# Mutating a minibinder against ParE

Our target is the plasmid stabilization protein ParE, from Alphaproteobacteria.

Target sequence: MRRRLSASAQRDIAETLDWSDAGFGPDARQRYERLIERGLLTITAPRDPVGTRRFEARPGVALFHLRHCRGSGGLIVRNPRHLLVYRRPEADLVFVLRLLHDAMDIGARIDEAV

Starting binder, our first reference: SEFFKQVASYLREKLGIDDEGDILGLVSFIKQSGMTPEQFKETVEKFMKDPEKAKKLSDPDALAELLREALKQ

Every structure and binding outcome here is computed rather than measured.

## 1. F29T

What does F29T do to the binder's recognition of the target? Predicted recognition looks essentially the same, so the reference stands.

Phe29, in the binder's second helix, rests against the target's His101, Ala103 and Met104, whereas threonine finds no lasting partner. Other contacts shift too: binder Ser28 lets go of target His82, while binder Asp19 gains a hydrogen bond to target Asn79. Gains and losses may cancel.

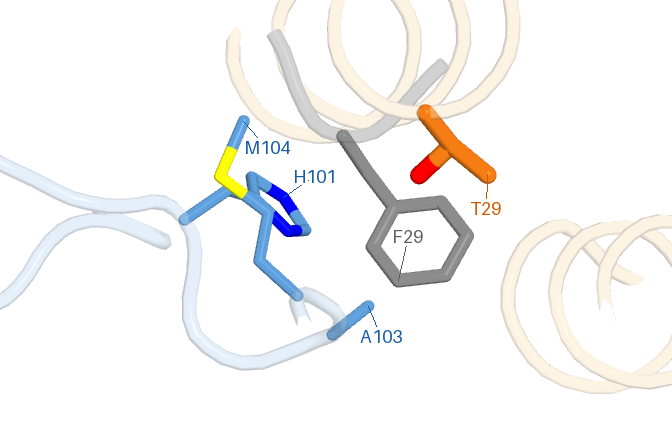
F29T with target His101, Ala103 and Met104, showing the old side chain in gray, the new one in orange and target residues in blue. The close-ups each come from a single predicted structure, whose polar contacts are dashed; the description keeps to bonds found in a majority of the models.

## 2. G25H

Does G25H strengthen the binder's hold? No, predicted binding gets weaker, and we keep glycine.

Gly25, in the binder's second helix, just grazes the target's Arg81, His82 and His101. The histidine mutant cannot be placed reliably, so we have no new contacts to read. Its ring may be too bulky for this spot.

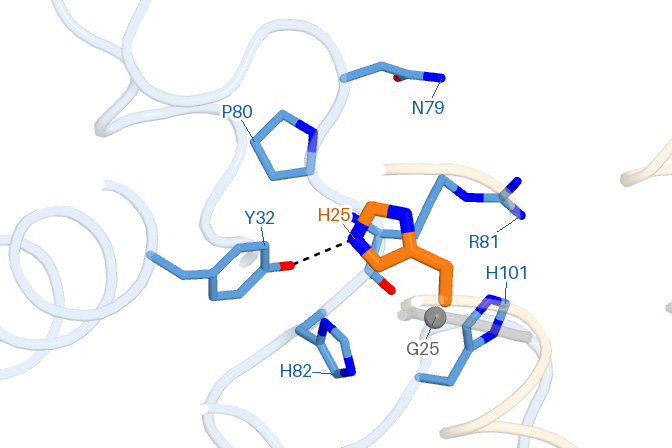
G25H with target Arg81, His82, His101 and neighbouring residues.

## 3. V27A

After V27A, how well does this binder bind? Far better than before, by prediction, and this mutant becomes the reference.

Valine and alanine both lean on target Trp19 from the binder's second helix. With alanine, however, binder Phe3 also reaches that tryptophan, and binder Arg12 meets target Phe24. Perhaps the smaller side chain lets the first helix settle closer. Alanine also suits a helix better than branched valine does.

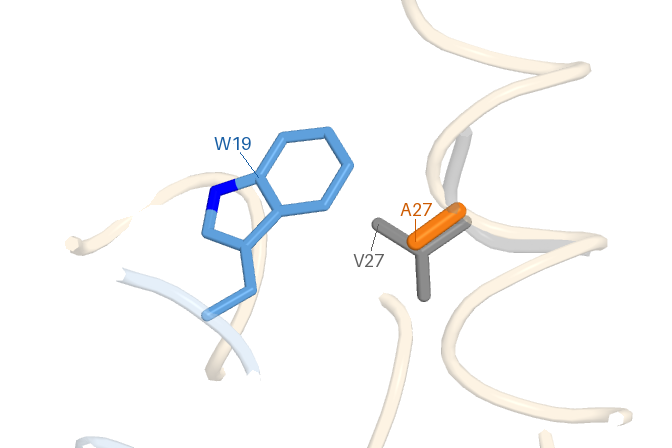
V27A with target Trp19.

## 4. E20T

Which way, if any, does E20T move binding? Downward: modelled binding deteriorates, so glutamate stays.

Glu20, early in the binder's second helix, hydrogen-bonds to target Ser20 and lies against target Phe24. Threonine keeps the ring contact but loses the hydrogen bond, plausibly because it is too short. A salt bridge from binder Asp22 to target Arg81 also disappears.

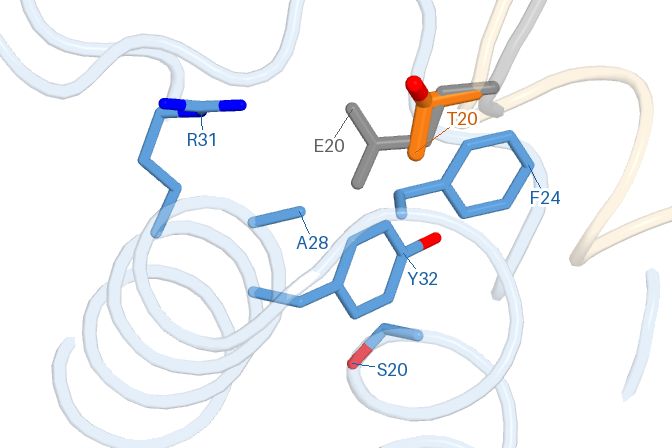
E20T with target Ser20, Phe24 and neighbouring residues.

## 5. A64P

How does A64P affect recognition? Predicted recognition improves, and the reference now carries V27A and A64P.

Ala64, in the binder's fifth helix, only skims the target's His101 and Ala103, while proline nestles against both. Proline often disrupts helices, but here its compact ring appears to fill a small gap, and it may stiffen the local backbone as well.

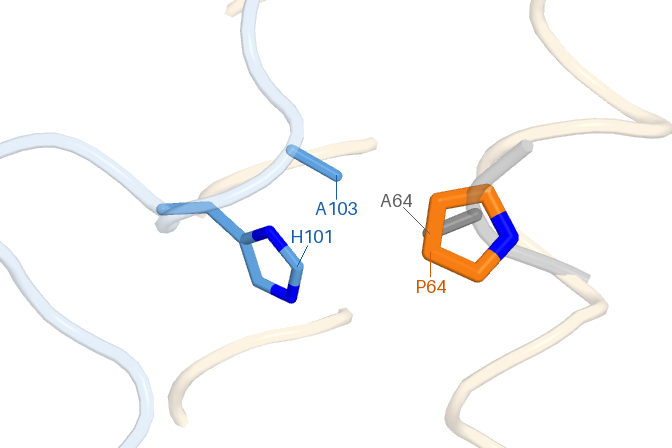
A64P with target His101 and Ala103.

## 6. G25N

Does G25N tighten the binder's grip? No, computed binding stays roughly where it was, and the reference is unchanged.

Where glycine makes little contact, asparagine hydrogen-bonds to the backbone of target Asn79 and presses against target Arg81. Among other shifts, though, binder Asp22 loses its bonds to those same residues. We seem to be trading one attachment to this target loop for another.

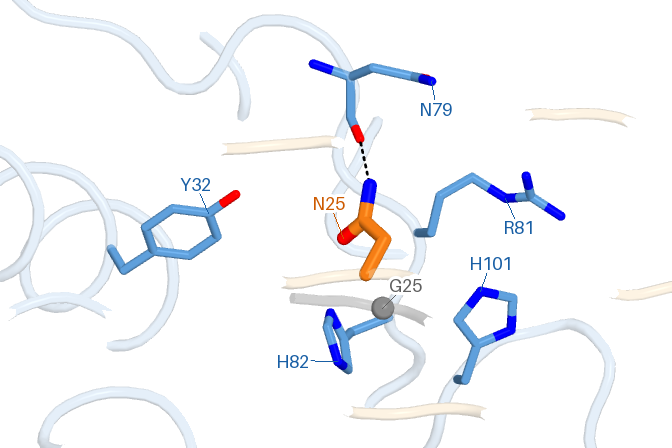
G25N with target Asn79, Arg81 and neighbouring residues.

## 7. F4H

How well should the binder bind after F4H? Far less well than before, by prediction, so we keep phenylalanine.

Phe4, in the binder's first helix, covers the target's Trp19 and Gly23. Histidine retains only the tryptophan, and its smaller, more polar ring is probably a poor match for this nonpolar surface. A new hydrogen bond from binder Gln32 to the backbone of target His101 does not make up the loss.

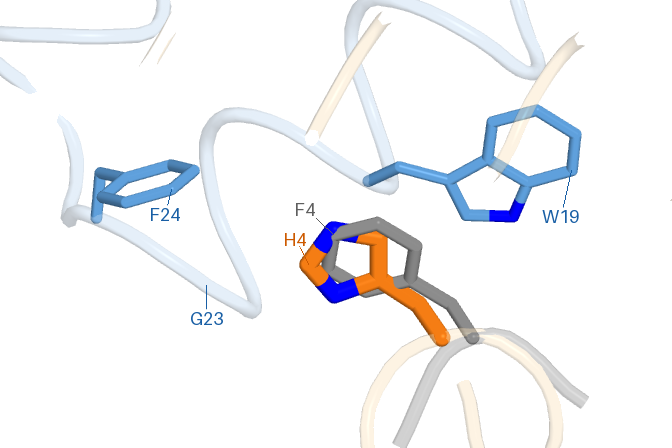
F4H with target Trp19, Gly23 and Phe24.

## 8. P60L

In which direction, if either, does P60L shift binding? Downward: predicted binding weakens, and proline remains.

Pro60, in a binder loop, hardly meets target Arg81. With leucine, the backbone here hydrogen-bonds to that arginine, but binder Asp22 loses its salt bridge to it. The exchange may be unfavourable, or the loop may benefit from proline's rigidity.

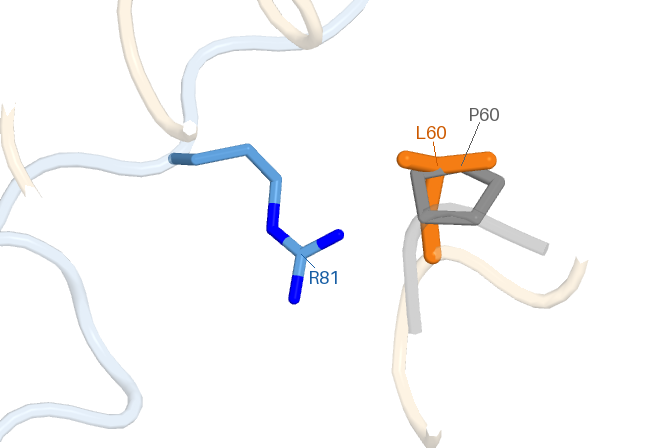
P60L with target Arg81.

## 9. K31E

Can you work out the effect of K31E on recognition? It looks essentially the same in the prediction, and the reference keeps lysine.

Lys31, in the binder's second helix, forms a salt bridge with target Glu15 and lies along target Trp19. Glutamate keeps the tryptophan contact but brings like charges together. That this costs so little suggests the charge pair contributes little, perhaps because water can screen it.

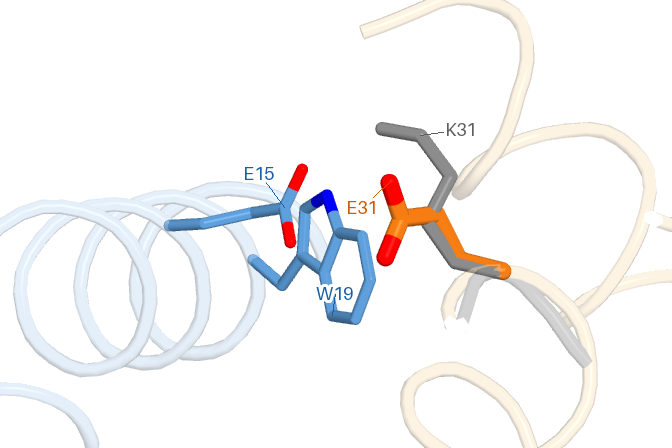
K31E with target Glu15 and Trp19.

## 10. D19N

Does D19N give the binder a firmer hold? No, binding is predicted to weaken, so aspartate stays.

Asp19, in a binder loop, forms a salt bridge with target Arg78. Asparagine, similar in shape but uncharged, merely brushes the target's Arg78 and Asn79. The bridge from binder Asp22 to target Arg81 goes too. Negative charge seems useful beside this arginine-bearing loop.

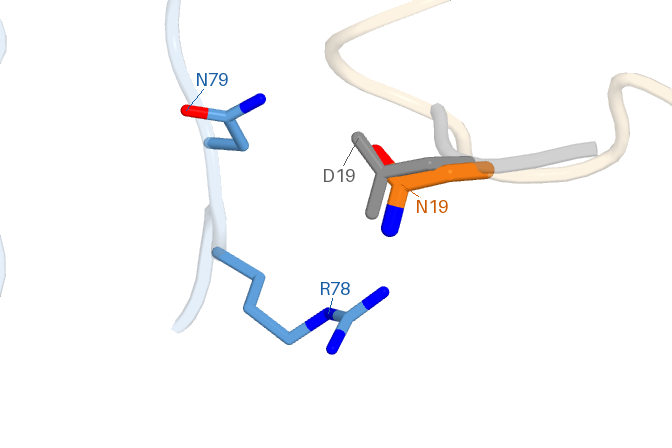
D19N with target Arg78 and Asn79.

## 11. R12Q

With R12Q in place, how well does the binder bind? We expect about as well as before, and the reference stands.

Arg12, in the binder's first helix, hydrogen-bonds to the backbone of target Gly23 and rests on target Phe24. Glutamine keeps only a faint touch on that ring, so the arginine's contacts appear dispensable.

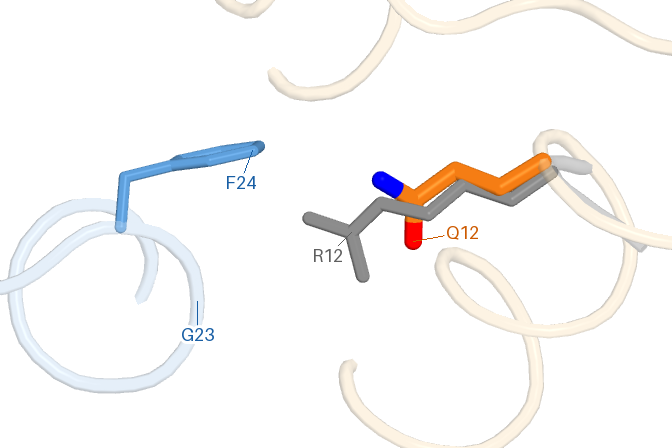
R12Q with target Gly23 and Phe24.

## 12. S33Q

Does S33Q send binding up, down or neither? Down: computed binding deteriorates, and we keep serine.

At this position in the binder's second helix, both side chains scarcely reach target Met104. The visible change is next door, where binder Gln32 loses its hydrogen bond to the backbone of target Leu99. The longer side chain may nudge its neighbour out of place.

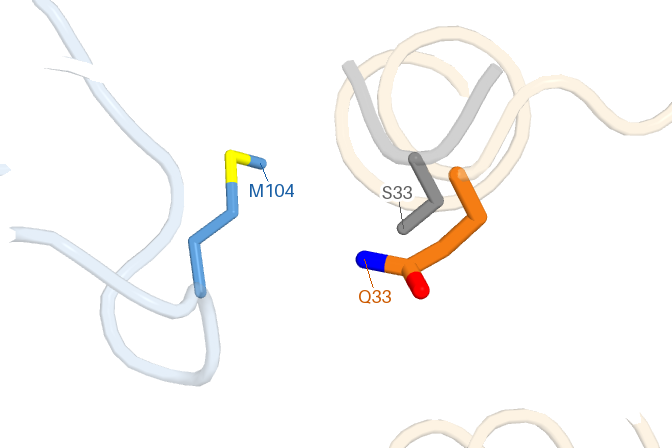
S33Q with target Met104.

## 13. P64L

What happens to recognition with P64L? Predicted recognition suffers badly, so proline stays.

Binder Pro64 fits against the target's His101 and Ala103, but leucine, although larger, manages only a glancing contact with the alanine. Since proline outperforms both alanine and leucine here, its shape or backbone restraint probably matters more than nonpolar bulk.

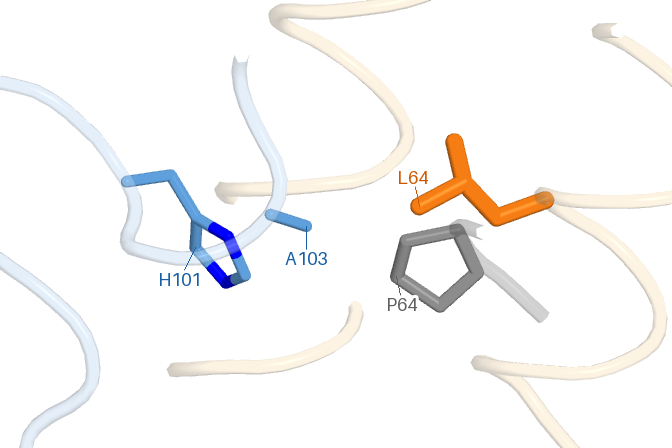
P64L with target His101 and Ala103.

## 14. D61W

Does D61W strengthen the attachment? No, modelled binding gets weaker, and the mutation is set aside.

Asp61, in a binder loop, forms a salt bridge with target Arg81. Tryptophan lies against the arginine but cannot balance its charge. Binder Asp22 also loses its bridge there, and binder Pro64 slips off target Ala103. These losses apparently outweigh a new hydrogen bond from the backbone of binder Pro60 to the same arginine.

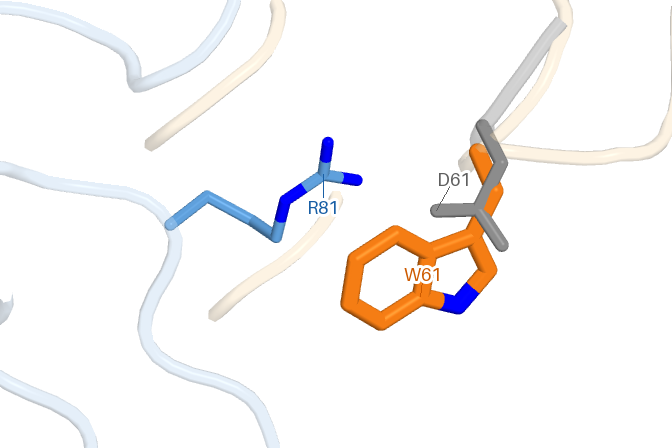
D61W with target Arg81.

## 15. G21D

After G21D, how well do you expect the binder to bind? Better than before, the prediction says, so G21D joins V27A and A64P in the reference.

Gly21, early in the binder's second helix, has little contact with the target's Asn79 and Arg81. Aspartate hydrogen-bonds to the backbone of target Arg78 and Asn79 and sits against the latter, plausibly anchoring this positively charged loop.

Other shifts may contribute. Binder Phe4 gains target Phe24, binder Leu24 trades that ring for target Thr16, and binder Gln32 bonds to the backbone of target His101. Binder Asp22 gives up its hydrogen bond to target Asn79.

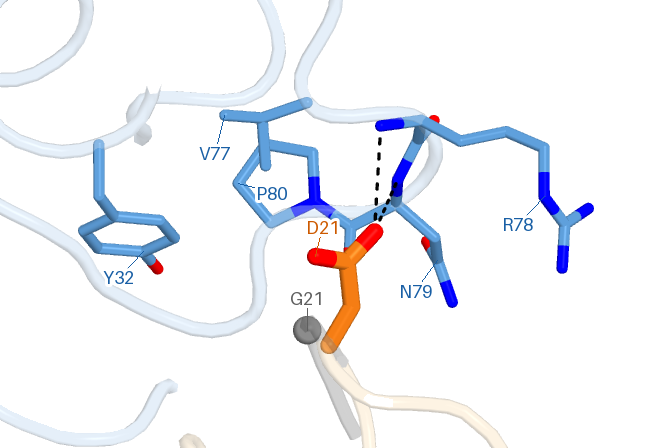
G21D with target Arg78, Asn79 and neighbouring residues.

## 16. R12W

What effect does R12W have on recognition? Computed recognition is essentially unchanged, and we keep arginine.

In the current reference, binder Arg12 only grazes the target's Gly23 and Phe24, and tryptophan makes no persistent contact. Together with the glutamine mutant, this suggests a peripheral position where even a large ring finds little to hold.

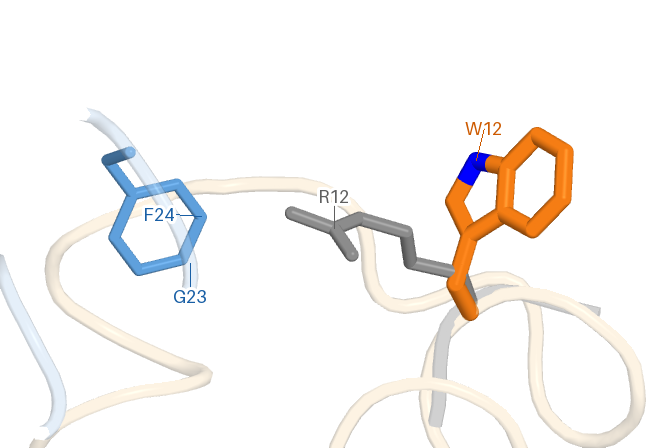
R12W with target Gly23 and Phe24.

## 17. R68Q

Does R68Q make the binder hold on more tightly? No, predicted binding stays about level, and the reference stands.

From the binder's fifth helix, both arginine and glutamine hydrogen-bond to the backbone of target Ala103, so that bond seems not to need a charge. Binder Asp19 loses its bridge to target Arg78, and binder Pro64 its contact with target His101. The contacts do not explain why those losses are tolerated.

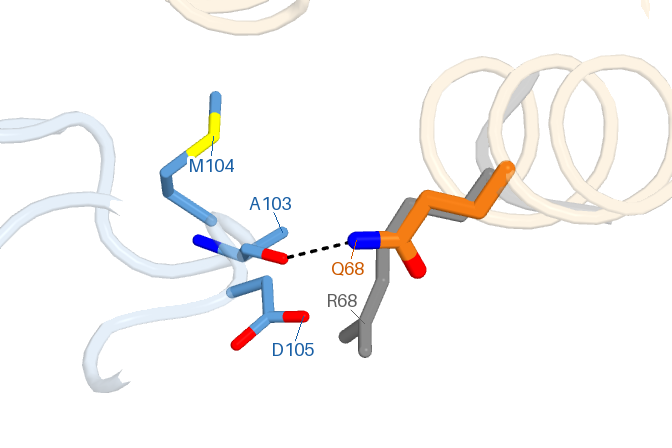
R68Q with target Ala103, Met104 and Asp105.

## 18. F4L

For F4L, what is the direction of any change? Downward: binding is predicted to deteriorate, so phenylalanine stays.

Binder Phe4 now spans the target's Trp19, Gly23 and Phe24, while leucine reaches only the tryptophan. Histidine offers a ring and leucine a nonpolar surface, yet both fall short. This patch seems to favour a side chain that is both broad and nonpolar.

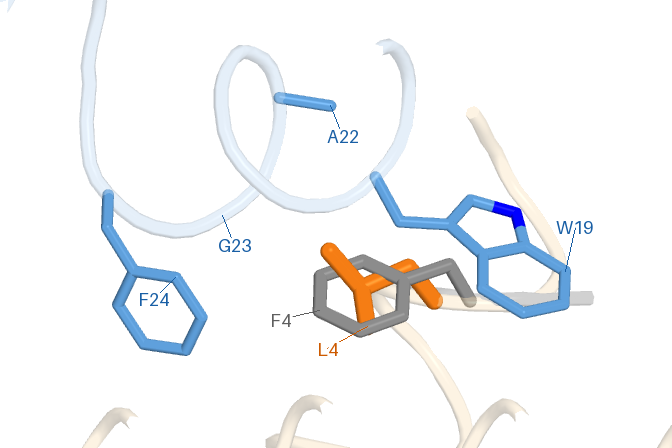
F4L with target Trp19, Ala22, Gly23 and Phe24.

## What does ParE want from a binder?

The best design combines G21D, V27A and A64P. It is predicted to bind far better than the start, and its interface is modelled with confidence.

Final sequence: SEFFKQVASYLREKLGIDDEDDILGLASFIKQSGMTPEQFKETVEKFMKDPEKAKKLSDPDALPELLREALKQ

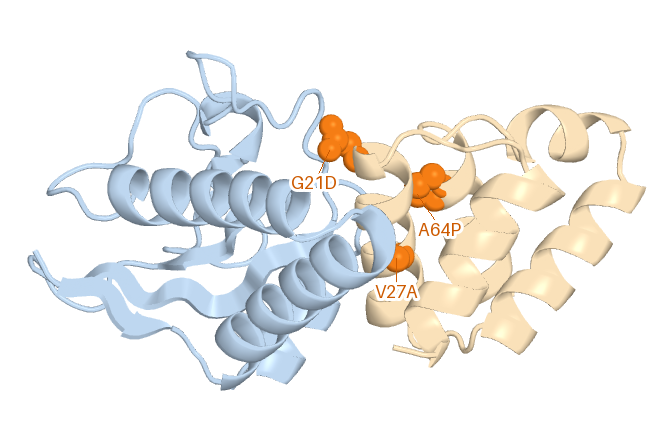
The final complex, with the target in pale blue, the binder in pale orange and the side chains changed by G21D, V27A and A64P as orange spheres.

Against the target helix bearing Trp19 and Phe24, the predictions favour a close nonpolar fit, with phenylalanine at binder position 4 and a small alanine at 27. Binder Phe3, Ile23 and Leu24 complete this surface, though no mutant tests them. At its edge, binder Glu20 is preferred to threonine and, in the final design, pairs with target Arg31.

Along the target loop from Arg78 to Arg81, they favour aspartates at binder positions 19, 21 and 61, which supply salt bridges and hydrogen bonds to the backbone. Several mutants with weaker predicted binding also lose the bridge from binder Asp22 to target Arg81, but so does the neutral G25N, so that bridge alone does not decide the outcome.

Near the target's Leu99 to Met104, they favour proline at binder position 64 and a small serine at 33, beside the binder's Gln32, which bonds to the target backbone. Binder positions 12, 29, 31 and 68 tolerate the substitutions tried.

The predictions weigh most heavily against histidine at binder position 4 and leucine at 64. They also discourage leucine at 4 or 60, histidine at 25, glutamine at 33, and the uncharged replacements tried at 19, 20 and 61.